# Molecular recognition of a Rikenella AhpC/TSA family protein by a minibinder

The target is an AhpC/TSA family protein from Rikenella, and the sequence shown may be one domain of it.

Target sequence: MTFRNKIGLFYLLACCLLFSCHTPREDIGRIVGSTIVFPRQLITVSIGDDTSVPDTLALIKLVTYIDSDGCDDCSLKILRTWRGFVAEMDSVPSNIECVFIFAPKRIENLKSGLHVHRFDLPVFYDPDGAFERSNPQLPANPLFHTFLLDRDNRVVLVGSPIGNPKMWELYKSTIARLVENGGILPKRDTYDTNCKYVCRDMIVKSFGQQKYHY

Starting design, a 70-residue minibinder: MSIDEQIQDTENELLVALQLYAILFYPGGGDDSEEGLTEENKEEKRKLKKEIKRLKKKLRRLERRKRRQQ

The target site brings together a helix bearing Pro24, Arg25 and Ile28, a strand bearing Leu157 and Val158, and another helix bearing Lys166, Met167 and Leu170. Loops add Phe144, Asn164 and Arg188. The starting binder lays its first helix across this surface. Every structure and binding outcome described here is a computational prediction rather than a measurement.

## 1. Positions 5, 8, 19 and 20

The first mutant changes binder glutamate 5 to aspartate, glutamine 8 to lysine, glutamine 19 to arginine and leucine 20 to alanine. Predicted affinity falls sharply, and the starting design remains the running best.

Originally, binder Gln19 rests against target Leu157 and hydrogen-bonds to the backbone of Val158. Binder Leu20 covers target Pro24, Arg25 and Ile28, while binder Glu5 meets target Arg188. The mutant cannot be placed reliably on the target, and no single mutation can be blamed.

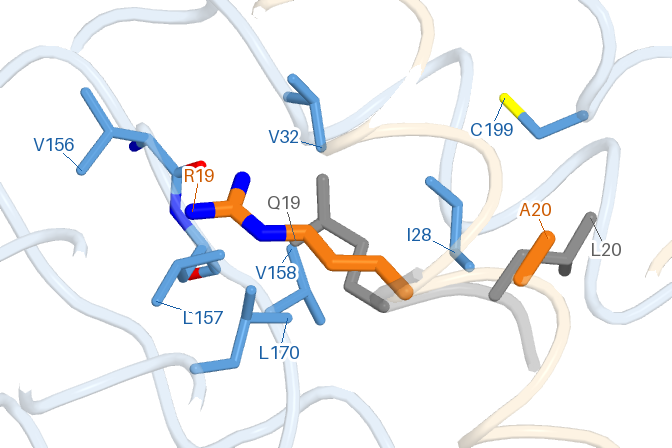
Glutamine 19 to arginine and leucine 20 to alanine are overlaid on the earlier pose, with old side chains gray, new ones orange and target residues, including Ile28, Leu157 and Val158, blue. These views use one predicted model apiece and draw its polar contacts as dashes; the text follows the consensus of the predictions, so the two can differ.

## 2. Positions 54 and 56

Changing binder arginine 54 to asparagine and lysine 56 to methionine leaves predicted affinity about level, and neither mutation is kept.

Both lie on the binder's second helix. Position 54 has no lasting partner in either form. Lys56 grazes target Lys211, whereas methionine meets target Ile203 in a shifted pose, a nonpolar contact that brings no evident advantage.

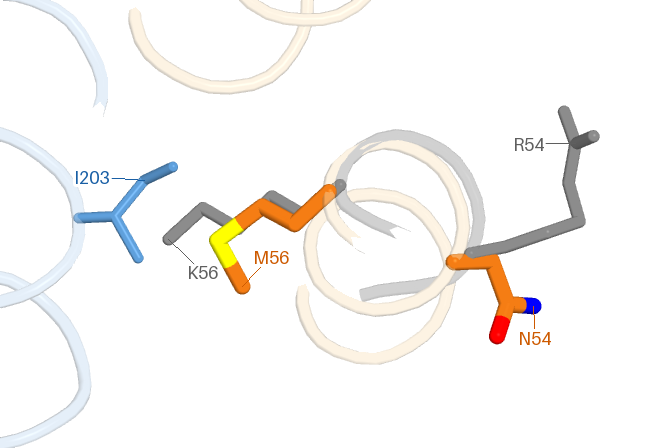
Lysine 56 to methionine and arginine 54 to asparagine appear with target Ile203, the old binder overlaid on the new pose.

## 3. Position 19

Binder glutamine 19 changes to phenylalanine. Predicted affinity falls, so glutamine stays.

The mutant has no dependable pose. A phenyl ring is bulkier than glutamine's amide and cannot replace its hydrogen bond to the target's Val158 backbone, so either size or polarity could matter.

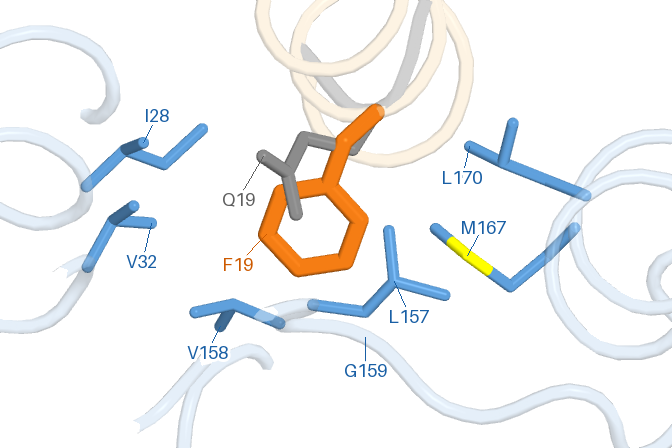
Glutamine 19 to phenylalanine is overlaid on the earlier pose among target Ile28, Leu157, Val158 and Met167.

## 4. Positions 13, 22, 29 and 56

This mutant takes binder glutamate 13 to serine, alanine 22 to glutamate, glycine 29 to proline and lysine 56 to arginine. Predicted affinity hardly moves, and the running best stands.

Like the alanine it replaces, binder Glu22 hydrogen-bonds to target Asn164, but it leans on Lys166 instead of Met167. Binder Pro29, lacking an amide hydrogen, loses the backbone bond to target Gly163. As the pose shifts, binder Tyr26 bonds to that glycine, possibly compensating. The new side chains at 13 and 56 find no steady partner.

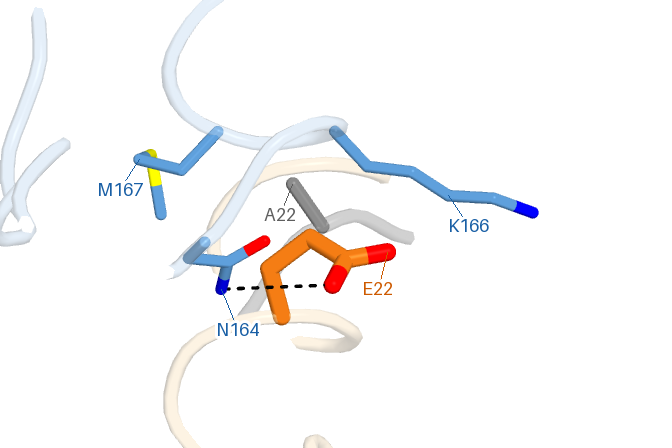
Alanine 22 to glutamate is shown beside target Asn164, Lys166 and Met167.

## 5. Positions 46 and 48

With binder arginine 46 changed to valine and leucine 48 to lysine, predicted affinity is essentially unchanged. The mutant is set aside.

Neither original residue, both on the second helix, engages the target consistently. The pose shifts and binder Lys48 lies near target Arg25. These like charges carry no apparent cost, perhaps because water screens them.

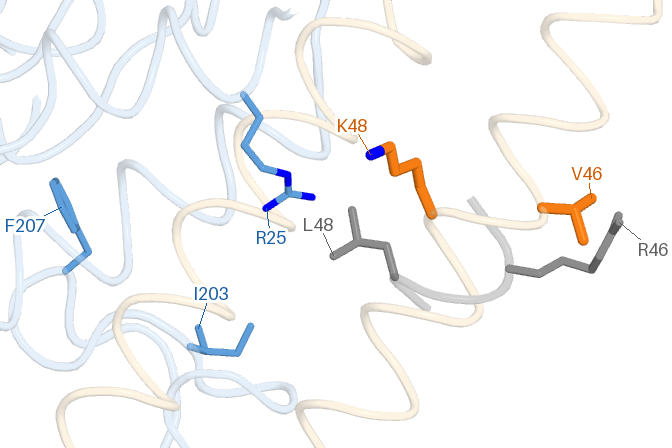
Leucine 48 to lysine and arginine 46 to valine appear with target Arg25, Ile203 and Phe207.

## 6. Position 52

Binder isoleucine 52 changes to serine. Predicted affinity holds steady, and isoleucine is retained.

Although the pose shifts, neither side chain keeps contact with the target, suggesting that this second-helix position contributes little to recognition.

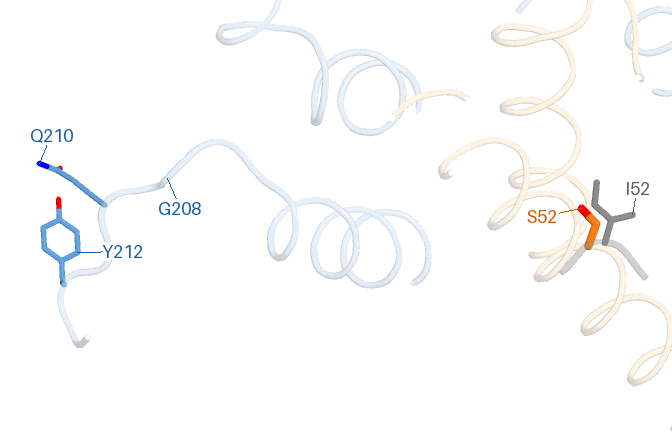
Isoleucine 52 to serine is drawn with target Gly208, Gln210 and Tyr212.

## 7. Positions 20, 28, 48 and 51

Here binder leucine 20 changes to alanine, glycine 28 to arginine, leucine 48 to phenylalanine and glutamate 51 to glutamine. Predicted affinity stays much the same, and nothing is carried forward.

Binder Ala20 gives up target Pro24 and Arg25 and only brushes Ile28. In the shifted pose, binder Phe48 lies against target Arg25, which may offset the loss, while positions 28 and 51 add little contact. Ala20 is thus tolerable here and need not explain the fall in mutant 1.

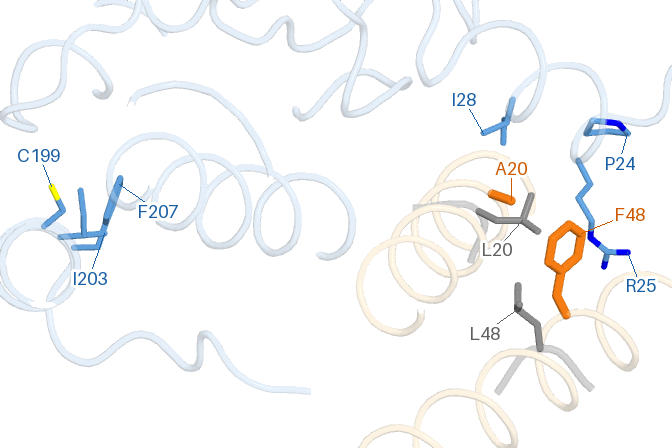
Leucine 20 to alanine and leucine 48 to phenylalanine are shown with target Pro24, Arg25 and Ile28.

## 8. Position 16

Binder valine 16 changes to phenylalanine. Predicted affinity rises sharply, and this mutant becomes the running best.

At this first-helix position, valine makes no lasting contact, but phenylalanine reaches target Arg25, Ile28 and Gly29. The pose adjusts, also bringing binder Gln19 against target Ile28. Glycine leaves an opening on a helix surface, and the ring plausibly covers it while burying neighbouring nonpolar atoms. As the sole mutation, Phe16 earns the credit.

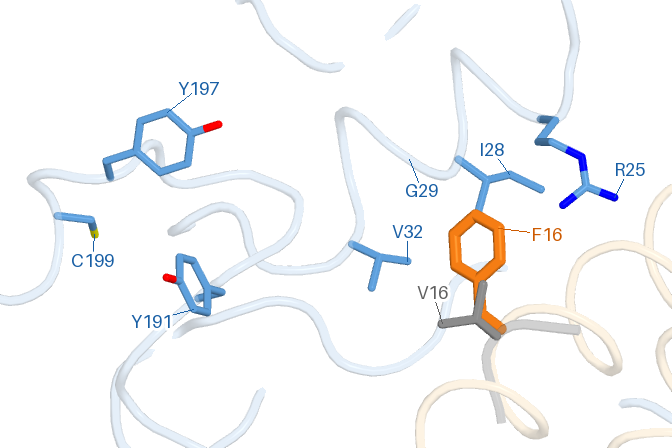
Valine 16 to phenylalanine is shown with target Arg25, Ile28, Gly29 and Val32.

## 9. Positions 15, 16, 23 and 48

The binder mutations are leucine 15 to phenylalanine, phenylalanine 16 to tryptophan, isoleucine 23 to alanine and leucine 48 to glutamine. Predicted affinity falls steeply, and all are discarded.

In a shifted pose, binder Phe15 adds target Val198 and Met202, but binder Trp16 retains only target Ile28. Shortening binder Ile23 forfeits target Ile28, Val158, Gly159 and Met167, leaving Phe144. Position 48 stays peripheral. Poorer packing at 16 and 23 is a likely cause, though their effects cannot be separated.

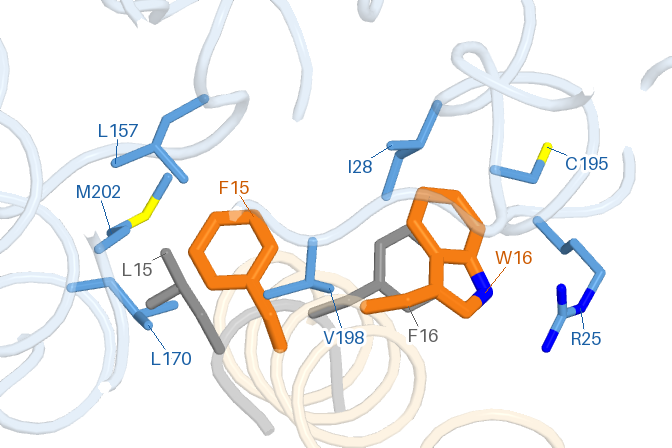
Leucine 15 to phenylalanine and phenylalanine 16 to tryptophan appear among target Ile28, Leu157, Leu170, Val198 and Met202.

## 10. Positions 8 and 25

Binder glutamine 8 and phenylalanine 25 both change to aspartate. Predicted affinity rises, and both join Phe16 in the running best.

Binder Asp8 keeps glutamine's contact with target Pro186. Binder Asp25 replaces an unengaged ring and forms a salt bridge to target Lys166, which also gains contacts from binder Tyr21 and the Gly30 backbone. Negative charge probably suits these basic surroundings, although neither mutation is tested alone.

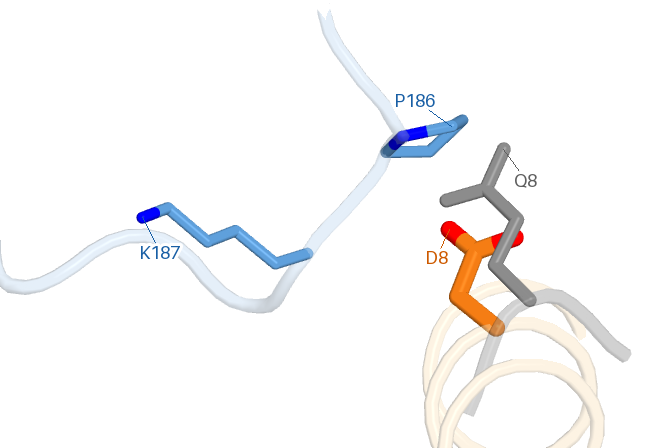
Glutamine 8 to aspartate is drawn beside target Pro186 and Lys187.

## 11. Positions 19, 20, 23 and 30

This mutant converts binder glutamine 19 to glycine, leucine 20 to isoleucine, isoleucine 23 to leucine and glycine 30 to aspartate. Predicted affinity is comparable, so the running best stands.

Binder positions 19 and 30 lose their hydrogen bonds to the target, and Ile20 lets go of target Pro24. Perhaps in compensation, binder Leu23 adds target Leu143 and Gly159, and binder Asn12 bonds to target Arg177. The Gln19 hydrogen bond appears dispensable in this setting.

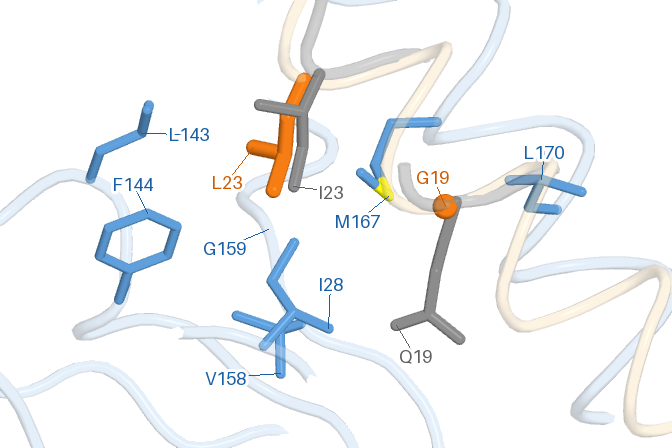
Isoleucine 23 to leucine and glutamine 19 to glycine appear with target Ile28, Leu143, Phe144 and Met167.

## 12. Positions 19 and 31

When binder glutamine 19 changes to tryptophan and aspartate 31 to tyrosine, predicted affinity falls far below that of the running best. Neither is adopted.

Binder Trp19 still bonds to the target's Val158 backbone and reaches Leu170, Cys195 and Val198, but the binder sits in a different pose. Loop position 31 loses a faint contact with target Lys166. Considered alongside arginine, phenylalanine and glycine at 19, this suggests that the original pose has little room for anything larger than glutamine.

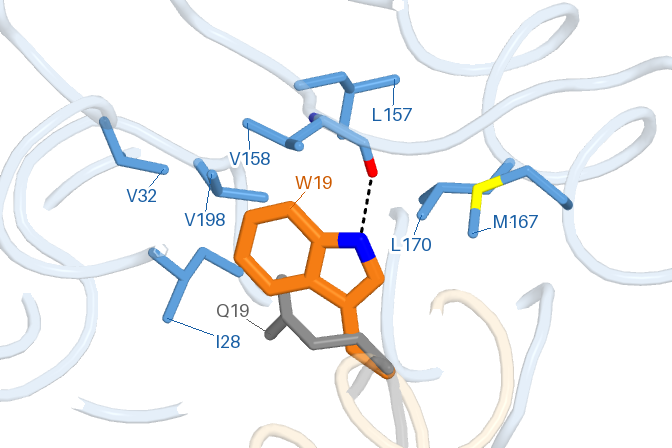
Glutamine 19 to tryptophan is shown with target Ile28, Leu157, Val158 and Leu170, the old binder overlaid on the new pose.

## 13. Positions 11, 25, 27 and 34

Binder glutamate 11 changes to leucine, aspartate 25 to serine, proline 27 to methionine and glutamate 34 to aspartate. Predicted affinity rises, and all four pass into the running best.

Binder Leu11 gives up a salt bridge to target Arg177 but lies against that residue and Tyr214. Binder Met27 reaches target Pro24 and Leu143, where proline had no steady partner. The bridge to target Lys166 passes from binder position 25 to Asp31, and position 34 remains unengaged. Added nonpolar burial may explain the gain, as may removing a proline from a helix.

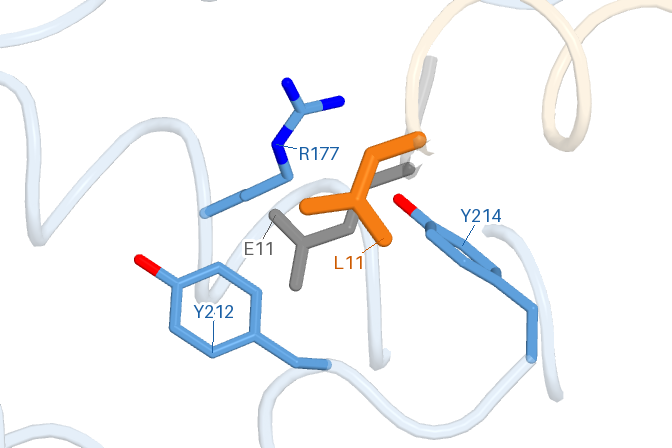
Glutamate 11 to leucine is drawn with target Arg177, Tyr212 and Tyr214.

## 14. Positions 8, 23, 59 and 66

The mutant takes binder aspartate 8 to glycine, isoleucine 23 to arginine, leucine 59 to glutamate and lysine 66 to methionine. A large fall in predicted affinity follows, leaving the running best in place.

Binder Gly8 loses the salt bridge that aspartate now makes with target Arg177. Binder Arg23 keeps target Phe144 but trades Ile28 and Met167 for Pro24 as the pose shifts. Binder Met66 loses target Tyr197, and position 59 stays unengaged. Placing charge in a nonpolar patch is a plausible cause, but the other losses may contribute.

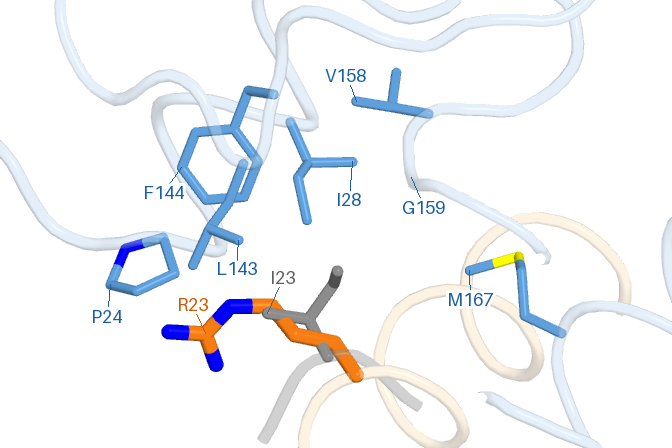
Isoleucine 23 to arginine is shown among target Pro24, Ile28, Phe144 and Met167.

## 15. Position 1

Changing binder methionine 1 to tryptophan makes little difference to predicted affinity, and methionine stays.

Both side chains rest against target Arg188. The larger ring finds no additional partner, which may explain the indifference at this chain end.

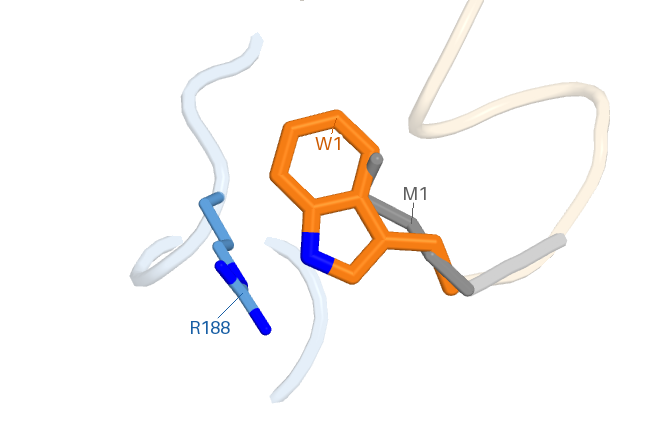
Methionine 1 to tryptophan appears beside target Arg188.

## 16. Positions 1, 20, 21 and 25

Binder methionine 1, leucine 20 and tyrosine 21 each change to glutamate, and serine 25 to tyrosine. Predicted affinity remains about level, and the mutations are not kept.

Binder Glu1 and Glu20 form salt bridges to target Arg188 and Arg25, respectively. Target Lys166 exchanges binder Tyr21 for Tyr25 and loses its bridge to binder Asp31. Gains and losses may cancel, and exposed ion pairs often repay little more than the cost of shedding water.

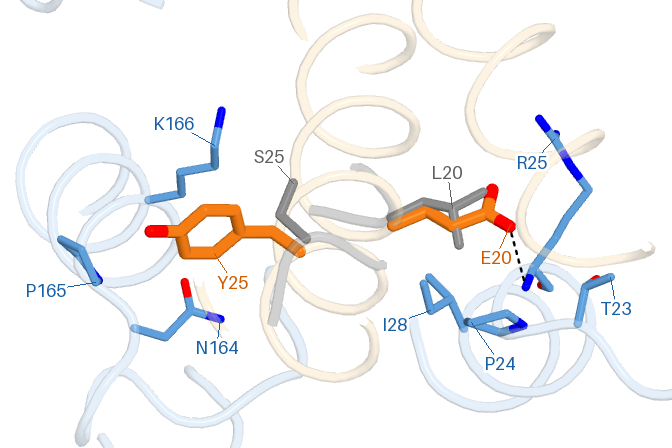
Leucine 20 to glutamate and serine 25 to tyrosine are drawn with target Pro24, Arg25, Ile28, Pro165 and Lys166.

## What the target wants from a binder

Mutant 13 is the best overall, with predicted affinity far above the start and a confidently modelled interface. It differs from the starting binder at Asp8, Leu11, Phe16, Ser25, Met27 and Asp34.

Final sequence: MSIDEQIDDTLNELLFALQLYAILSYMGGGDDSDEGLTEENKEEKRKLKKEIKRLKKKLRRLERRKRRQQ

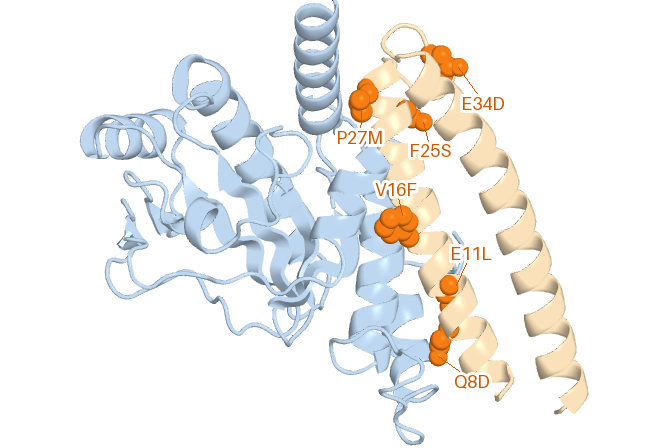
The final complex shows the target in pale blue and the binder in pale orange, with side chains that differ from the start as orange spheres.

The predictions favor an interface carried by the binder's first helix. The clearest preference is phenylalanine at 16, which finally sits against target Ile28, Gly29 and Val32. Binder position 23 suits isoleucine or leucine against target Ile28, Phe144 and Met167. Position 19 suits glutamine beside the target strand, though glycine is tolerated in combination. Position 20 is more permissive.

Around this core, the favored combinations place binder Leu11 against target Tyr214, binder Met27 against target Pro24 and Leu143, and acidic side chains near target Arg177 and Lys166. Further salt bridges and the second-helix mutations tried offer no clear predicted benefit.

The predictions argue against bulky side chains at binder position 19. With less certainty, because these mutations come in groups, they also discourage tryptophan at 16 and alanine or arginine at 23.